# Substitutions in a minibinder against HmoB

A tryptophan sits among the nonpolar side chains of the binding site on HmoB, a heme-degrading monooxygenase from Streptomyces. The site also includes strand backbone, and arginines on a helix and a loop.

Target sequence: MSIVKINVLTVPAEQREVLEKRFASRAGVVENSDGFEWFELLRPVEGTDNYLVYTRWRDEDSFQAWMDGPMKQAHQGGGDRPRPAASDSTVWSFEVVQQTGPKTGA

Starting binder sequence: SAEAERRAAELLLRIQELALIALMRLFSNPRPAQIEYYREHVEEVKREVEEFEGMSEEMRREMFELVEEGEELVREAEQ

Structure prediction before any mutation:
Amino acid sequence: MSIVKINVLTVPAEQREVLEKRFASRAGVVENSDGFEWFELLRPVEGTDNYLVYTRWRDEDSFQAWMDGPMKQAHQGGGDRPRPAASDSTVWSFEVVQQTGPKTGA
Amino acid sequence: SAEAERRAAELLLRIQELALIALMRLFSNPRPAQIEYYREHVEEVKREVEEFEGMSEEMRREMFELVEEGEELVREAEQ
Repeated sequence: MSIVKINVLTVPAEQREVLEKRFASRAGVVENSDGFEWFELLRPVEGTDNYLVYTRWRDEDSFQAWMDGPMKQAHQGGGDRPRPAASDSTVWSFEVVQQTGPKTGA
Repeated sequence: SAEAERRAAELLLRIQELALIALMRLFSNPRPAQIEYYREHVEEVKREVEEFEGMSEEMRREMFELVEEGEELVREAEQ
């Protein structure tokens, strides 16, 4: 089953427009990654003040390979340096147990 | 050469992916160690661009613009 990773962004109100422009300028970067399934940047409207970066992946390994890819290339001469643990609660992880889309004909 | 162009395209993709990952993680309540980790990788990529031979001026400019954006993201996170 696919997995979902949600990055929870705390964004000051004065930085919202700049943040959205920065994400827009990077549209399409992740879509060619092996195992990538979906990306959405969600602006808060009600219920939260946080933006959510929603990504869906075939499996945990495909996500980890994408997250580590740029770093592994940069570390070829420096030995193994593990990525710092994502120990705070700002990255949420889910398994997709059910999904339904609109009729075919995208 | 075709080989140099292929390697440059691979480097450009890495820089773009690094910037996207940094944008996602540096606004997610990063700890100082995470900020340092991303700063060090932006610096490493910058050196790779500076040392890359055979890159067109257009591609070099594009890569440095992305490196500068990464540096700005790190500075914002350090505040």

The binder had 79 residues in three helices. Helix 1 lay against that tryptophan, target W66, and nearby F23. Helix 2 faced target M71 and the loop carrying R81, while helix 3 faced target R22 and R26. All structures and effects on binding described here were computed, not measured. Each variant was built from and compared with the reference, the best design up to that point.

1. E40Y, in helix 2, was predicted to be tolerated, with no clear gain, and was not kept. The glutamate had formed a salt bridge with target R81, whereas tyrosine rested against R81 and P82, and binder Y37 lost its contact with R81. Ring packing may have roughly compensated for the lost charge pair.

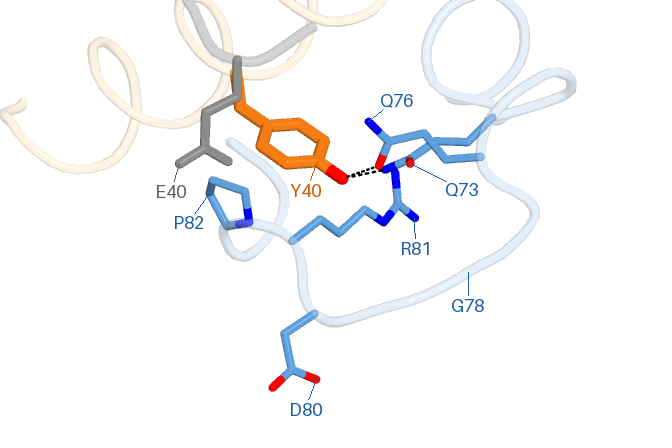
E40Y near target R81 and P82, with the old side chain gray, the new one orange and target residues blue. In every panel, a dashed line is a polar contact in that particular model; the text follows the consensus of the predictions, so the two can differ.

2. E17Q/H41F raised predicted affinity and became the reference. In helix 1, E17 had touched target V29, while glutamine lay against W66 and P70 and hydrogen-bonded to the W66 backbone. Its amide can donate a hydrogen bond, which a carboxylate cannot. In helix 2, F41 kept the histidine's contact with target M71 and traded a hydrogen bond to H75 for packing against A74. Neither substitution was tested alone, so the credit could not be divided.

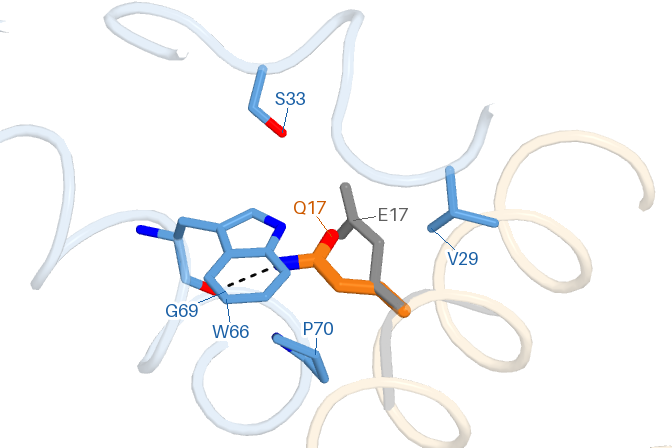
E17Q with target V29, W66 and P70.

3. With L20M, predicted binding was weaker, and leucine stayed. From helix 1 it had nestled among target F23, R26, V29 and W66, but methionine missed V29. Both are hydrophobic, so leucine's branched shape probably suited this hollow better than a flexible, unbranched chain.

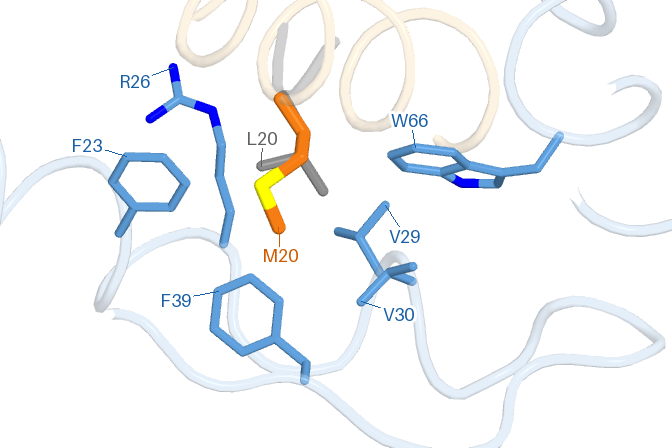
L20M among target F23, R26, V29 and W66.

4. L18Y/L20I was predicted to be damaging and was dropped. In helix 1, Y18 kept the leucine's contact with target P70 but lost M71, while I20 lost target F23. Isoleucine branches closer to the backbone than leucine, which may have spoiled the fit, although either substitution could have been responsible.

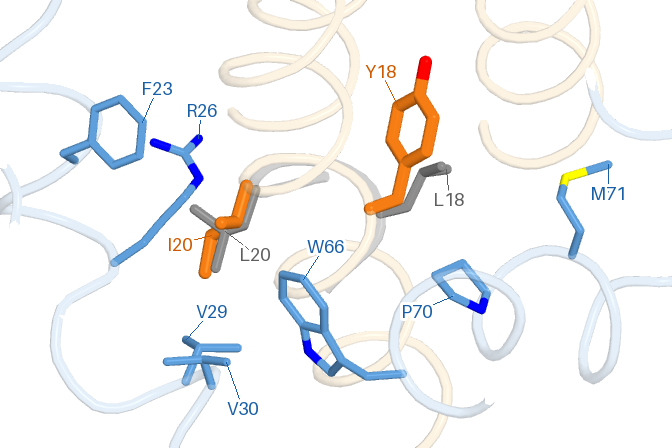
L18Y/L20I with target F23, W66, P70 and M71.

5. Predicted affinity fell with E69H, so the reference stood. The helix 3 glutamate had made a salt bridge with target R26, which histidine only grazed. A mostly neutral ring was probably a poor replacement for a negative charge beside this arginine.

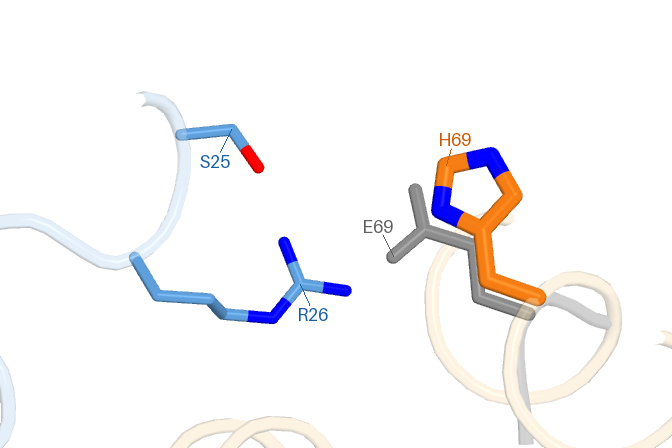
E69H near target S25 and R26.

6. Q16D weakened predicted binding and was set aside. Both side chains touched target V29 from helix 1, so their direct contacts did not explain the result. One possibility is the cost of placing a charged carboxylate against a nonpolar valine.

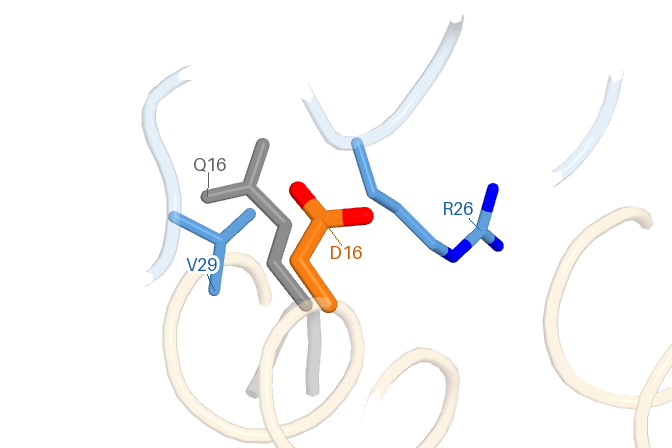
Q16D beside target R26 and V29.

7. M24N/F41K lowered predicted affinity and was not kept. M24, in helix 1, had reached target N7, F23, V53 and W66. The shorter asparagine gained a hydrogen bond to N7 but lost W66. K41 still touched target M71, gave up A74 and formed a salt bridge with D80. The new polar bonds apparently did not repay the lost nonpolar packing, though the effects of the substitutions were not separated.

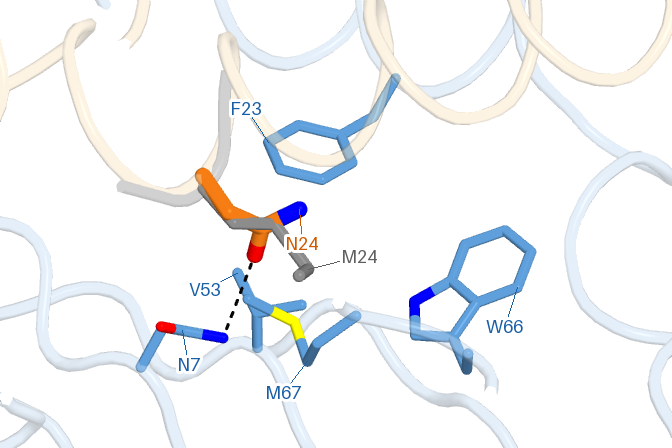
M24N among target N7, F23, V53 and W66.

8. E36P was predicted to be damaging, and glutamate remained. It had only brushed target R81, and proline made no lasting contact. The likelier cause lay within binder helix 2, since proline restricts the backbone and lacks the amide hydrogen used in helical bonding.

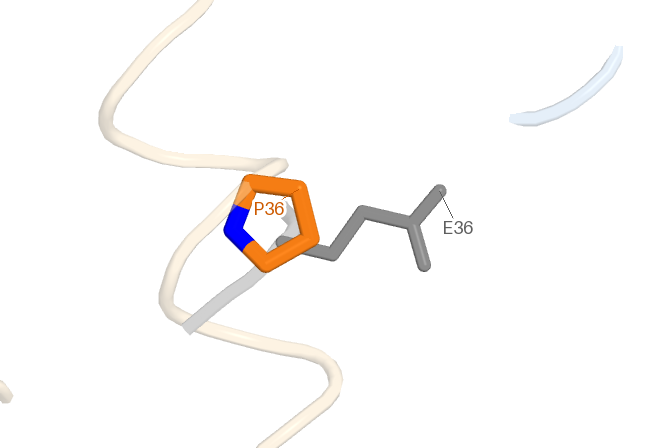
E36P, with no target residue near enough to be drawn.

9. A19V was predicted to be advantageous and joined the reference. The helix 1 alanine had lain against target R26 and hydrogen-bonded to it through the binder backbone, yet valine hardly touched it. Elsewhere, binder F27 exchanged target V11 and Q15 for L9 and a backbone hydrogen bond with T10, and binder E44 gained a salt bridge with target R81. The binder may have settled differently, but the L9 and T10 contacts had also appeared in losing variants.

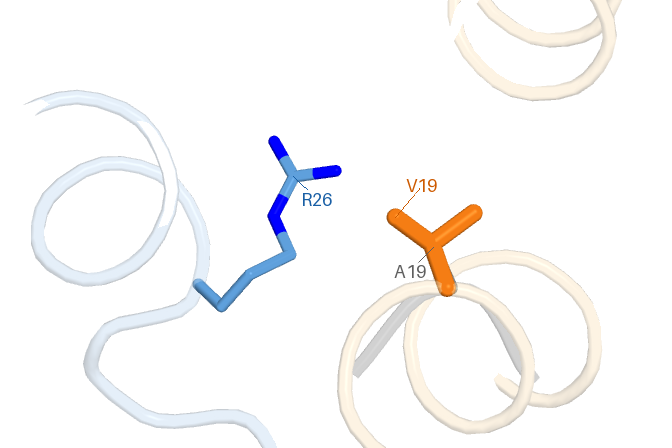
A19V beside target R26.

10. F41V left predicted binding about the same, so phenylalanine stayed. Its ring had touched target M71, A74 and R81, whereas valine reached only M71. Hydrogen bonds appeared elsewhere, to target D88, S89 and T90. Either these compensated or the ring's extra reach mattered little.

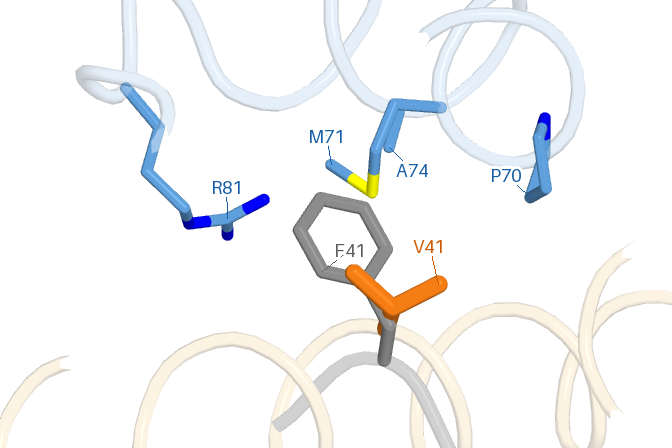
F41V with target M71, A74 and R81.

11. For V19A/R31Q, predicted affinity fell, and neither substitution was kept. Alanine restored packing against target R26. In the binder loop, R31 had lacked a stable partner, while glutamine touched target D88 and hydrogen-bonded to its backbone. Undoing A19V plausibly explained the decline despite these added contacts, although R31Q was not tested alone.

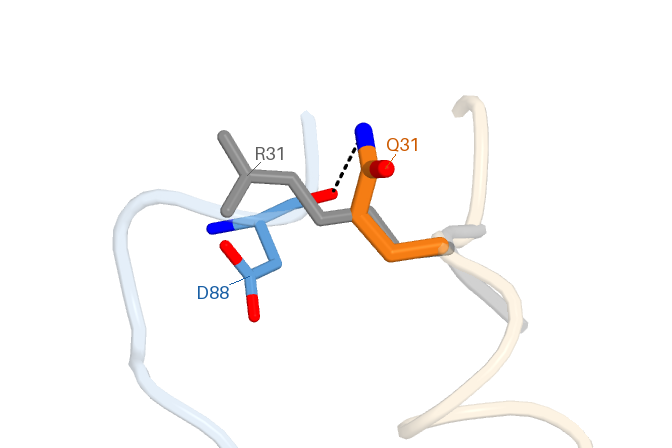
R31Q beside target D88.

12. F41Y was predicted to be tolerated but did not replace the reference. Tyrosine kept target M71, exchanged A74 and R81 for P70, and hydrogen-bonded to the backbone of P70 and M71. Binder L18 meanwhile lost target P70. The new bonds may only have offset these losses and the cost of taking a hydroxyl out of water.

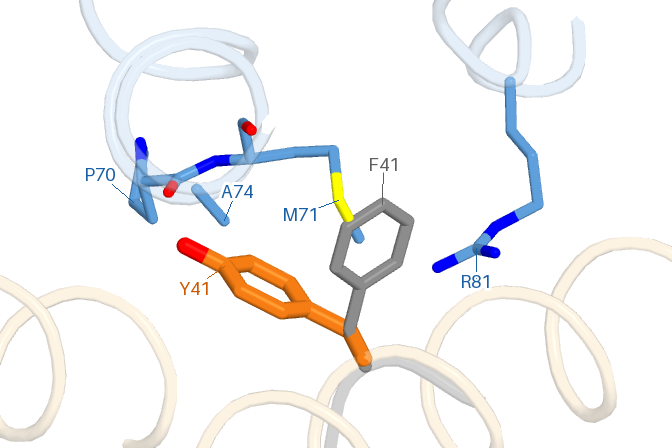
F41Y with target P70, M71, A74 and R81.

13. Predicted binding was stronger with F27H, which was carried forward. At the end of helix 1, both rings touched target L9 and L19, and both residues made a backbone-to-backbone hydrogen bond with T10. The contacts therefore did not explain the gain. A smaller, more polar ring may have suited a partly exposed position.

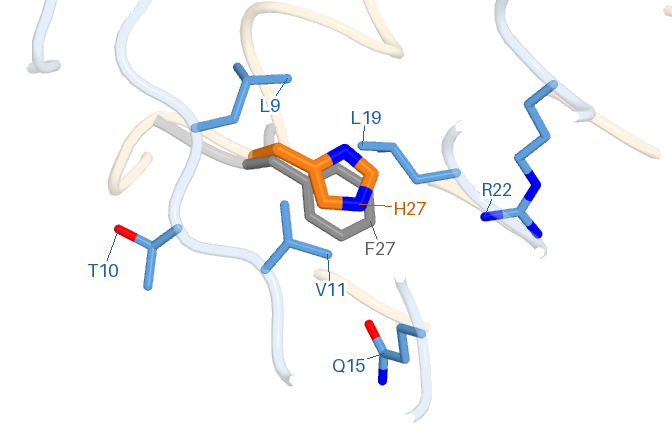
F27H near target L9, T10 and L19.

14. L20G/S28H was predicted to be severely damaging and was discarded. The binder could not be placed reliably, so no new contacts could be read. Glycine removed the side chain that had met target F23, R26, V29 and W66, and it also tends to destabilize helices. Histidine replaced a small loop serine that had hydrogen-bonded to the target V8 backbone. Either change, or both, could have disrupted the interface.

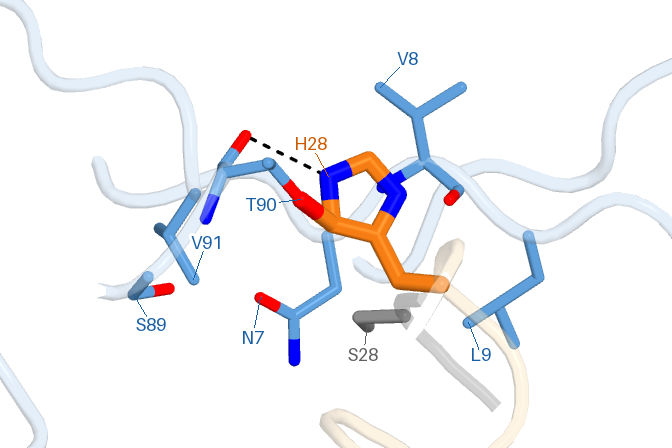
S28H with target V8, L9, S89 and T90.

15. Predicted affinity rose with L66V, giving a new reference. Leucine and valine at this helix 3 position both merely skimmed target R26. Elsewhere, binder L18 gained contact with target M71 and binder E69 with target R22, while binder Q34 lost a hydrogen bond to target D88. The benefit was probably indirect, perhaps through the way the binder's helices fitted together.

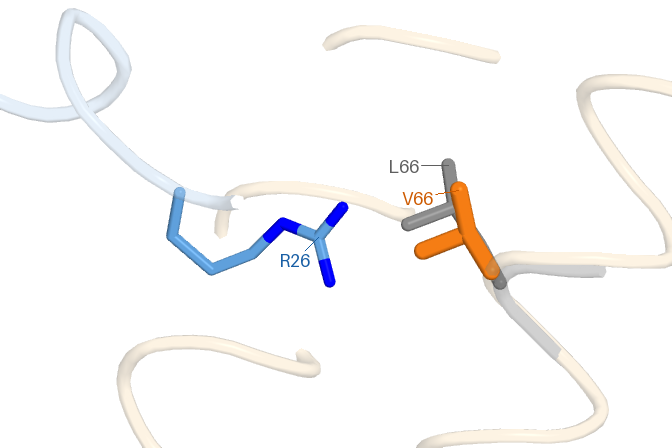
L66V near target R26.

16. L13H was predicted to be neutral and was not adopted. The helix 1 leucine had made no consistent target contact. Histidine reached target V29, while binder R31 lost its contact with target D88. An extra touch at this edge seemed to be worth little.

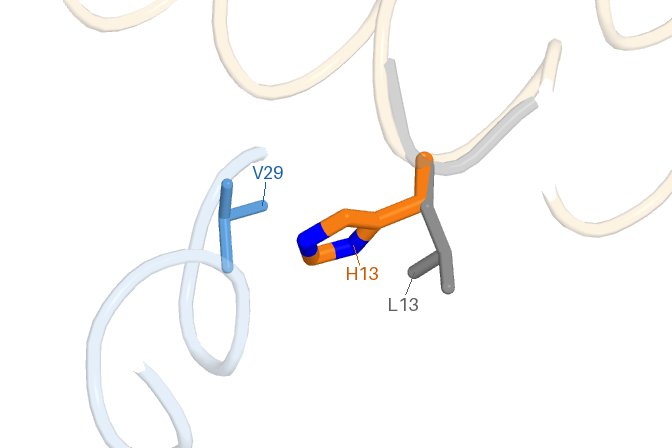
L13H beside target V29.

17. With F41W, predicted affinity was essentially unchanged, and the reference held. Tryptophan touched target M71 and A74 just as phenylalanine had, while binder E44 lost A74. The larger ring found no new partner, which suggested that added bulk offered nothing here.

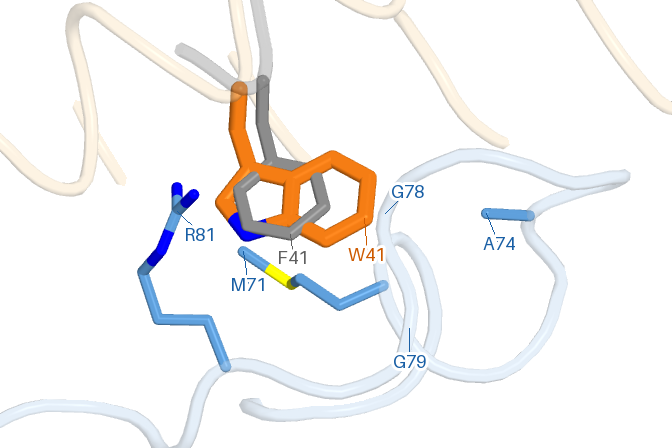
F41W with target M71, A74 and R81.

18. Q34R made little difference to predicted binding, and glutamine stayed. Both side chains lay against target P84 from helix 2, but arginine replaced a hydrogen bond to S89 with a salt bridge to D88. Binder R31 lost its own contact with D88, so the exchange may have been roughly even.

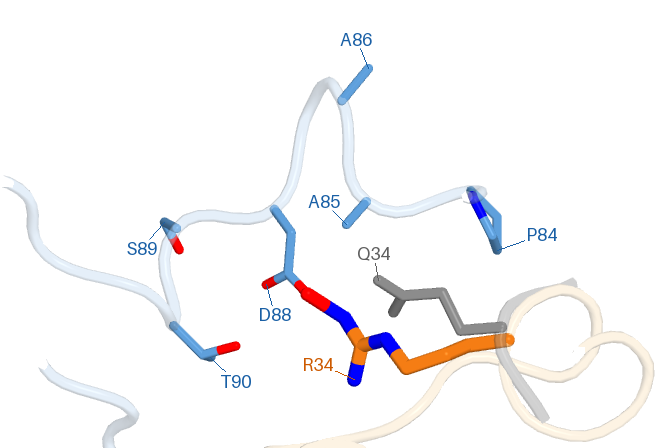
Q34R near target P84, D88 and S89.

The best design was variant 15, which carried E17Q/A19V/F27H/H41F/L66V. Its predicted binding was far stronger than that of the start, and its interface was modelled with confidence.

Final binder sequence: SAEAERRAAELLLRIQQLVLIALMRLHSNPRPAQIEYYREFVEEVKREVEEFEGMSEEMRREMFEVVEEGEELVREAEQ

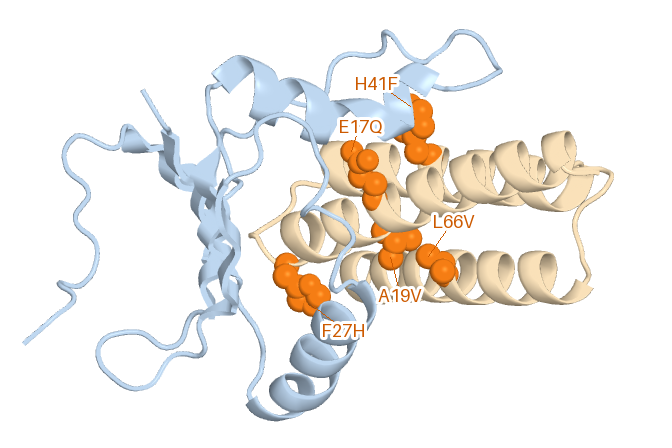
The final complex, with the target pale blue, the binder pale orange and side chains that differ from the start as orange spheres.

Overall, the predictions favored a nonpolar face on binder helix 1, with L20, I21 and M24 gathered around target W66 and leucine preferred at position 20. Around that core they favored neutral glutamine over aspartate at 16, valine at 19 and histidine at 27. Glutamine at 17 was favored together with phenylalanine at 41, and the small loop residue S28 bonded to target strand backbone. On helix 3, the favored design had valine at 66 and glutamates at 69, 72 and 76 facing target R22 and R26, though only E69 was tested among these acids. Helix 2 was more permissive, accepting valine or other aromatics at 41 against target M71, tyrosine at 40 and arginine at 34.

The predictions argued against reshaping or removing binder L20, losing the charge at 69 or putting proline at 36. Less certainly, because they came in paired substitutions, tyrosine at 18, asparagine at 24, histidine at 28 and lysine at 41 were also choices to avoid.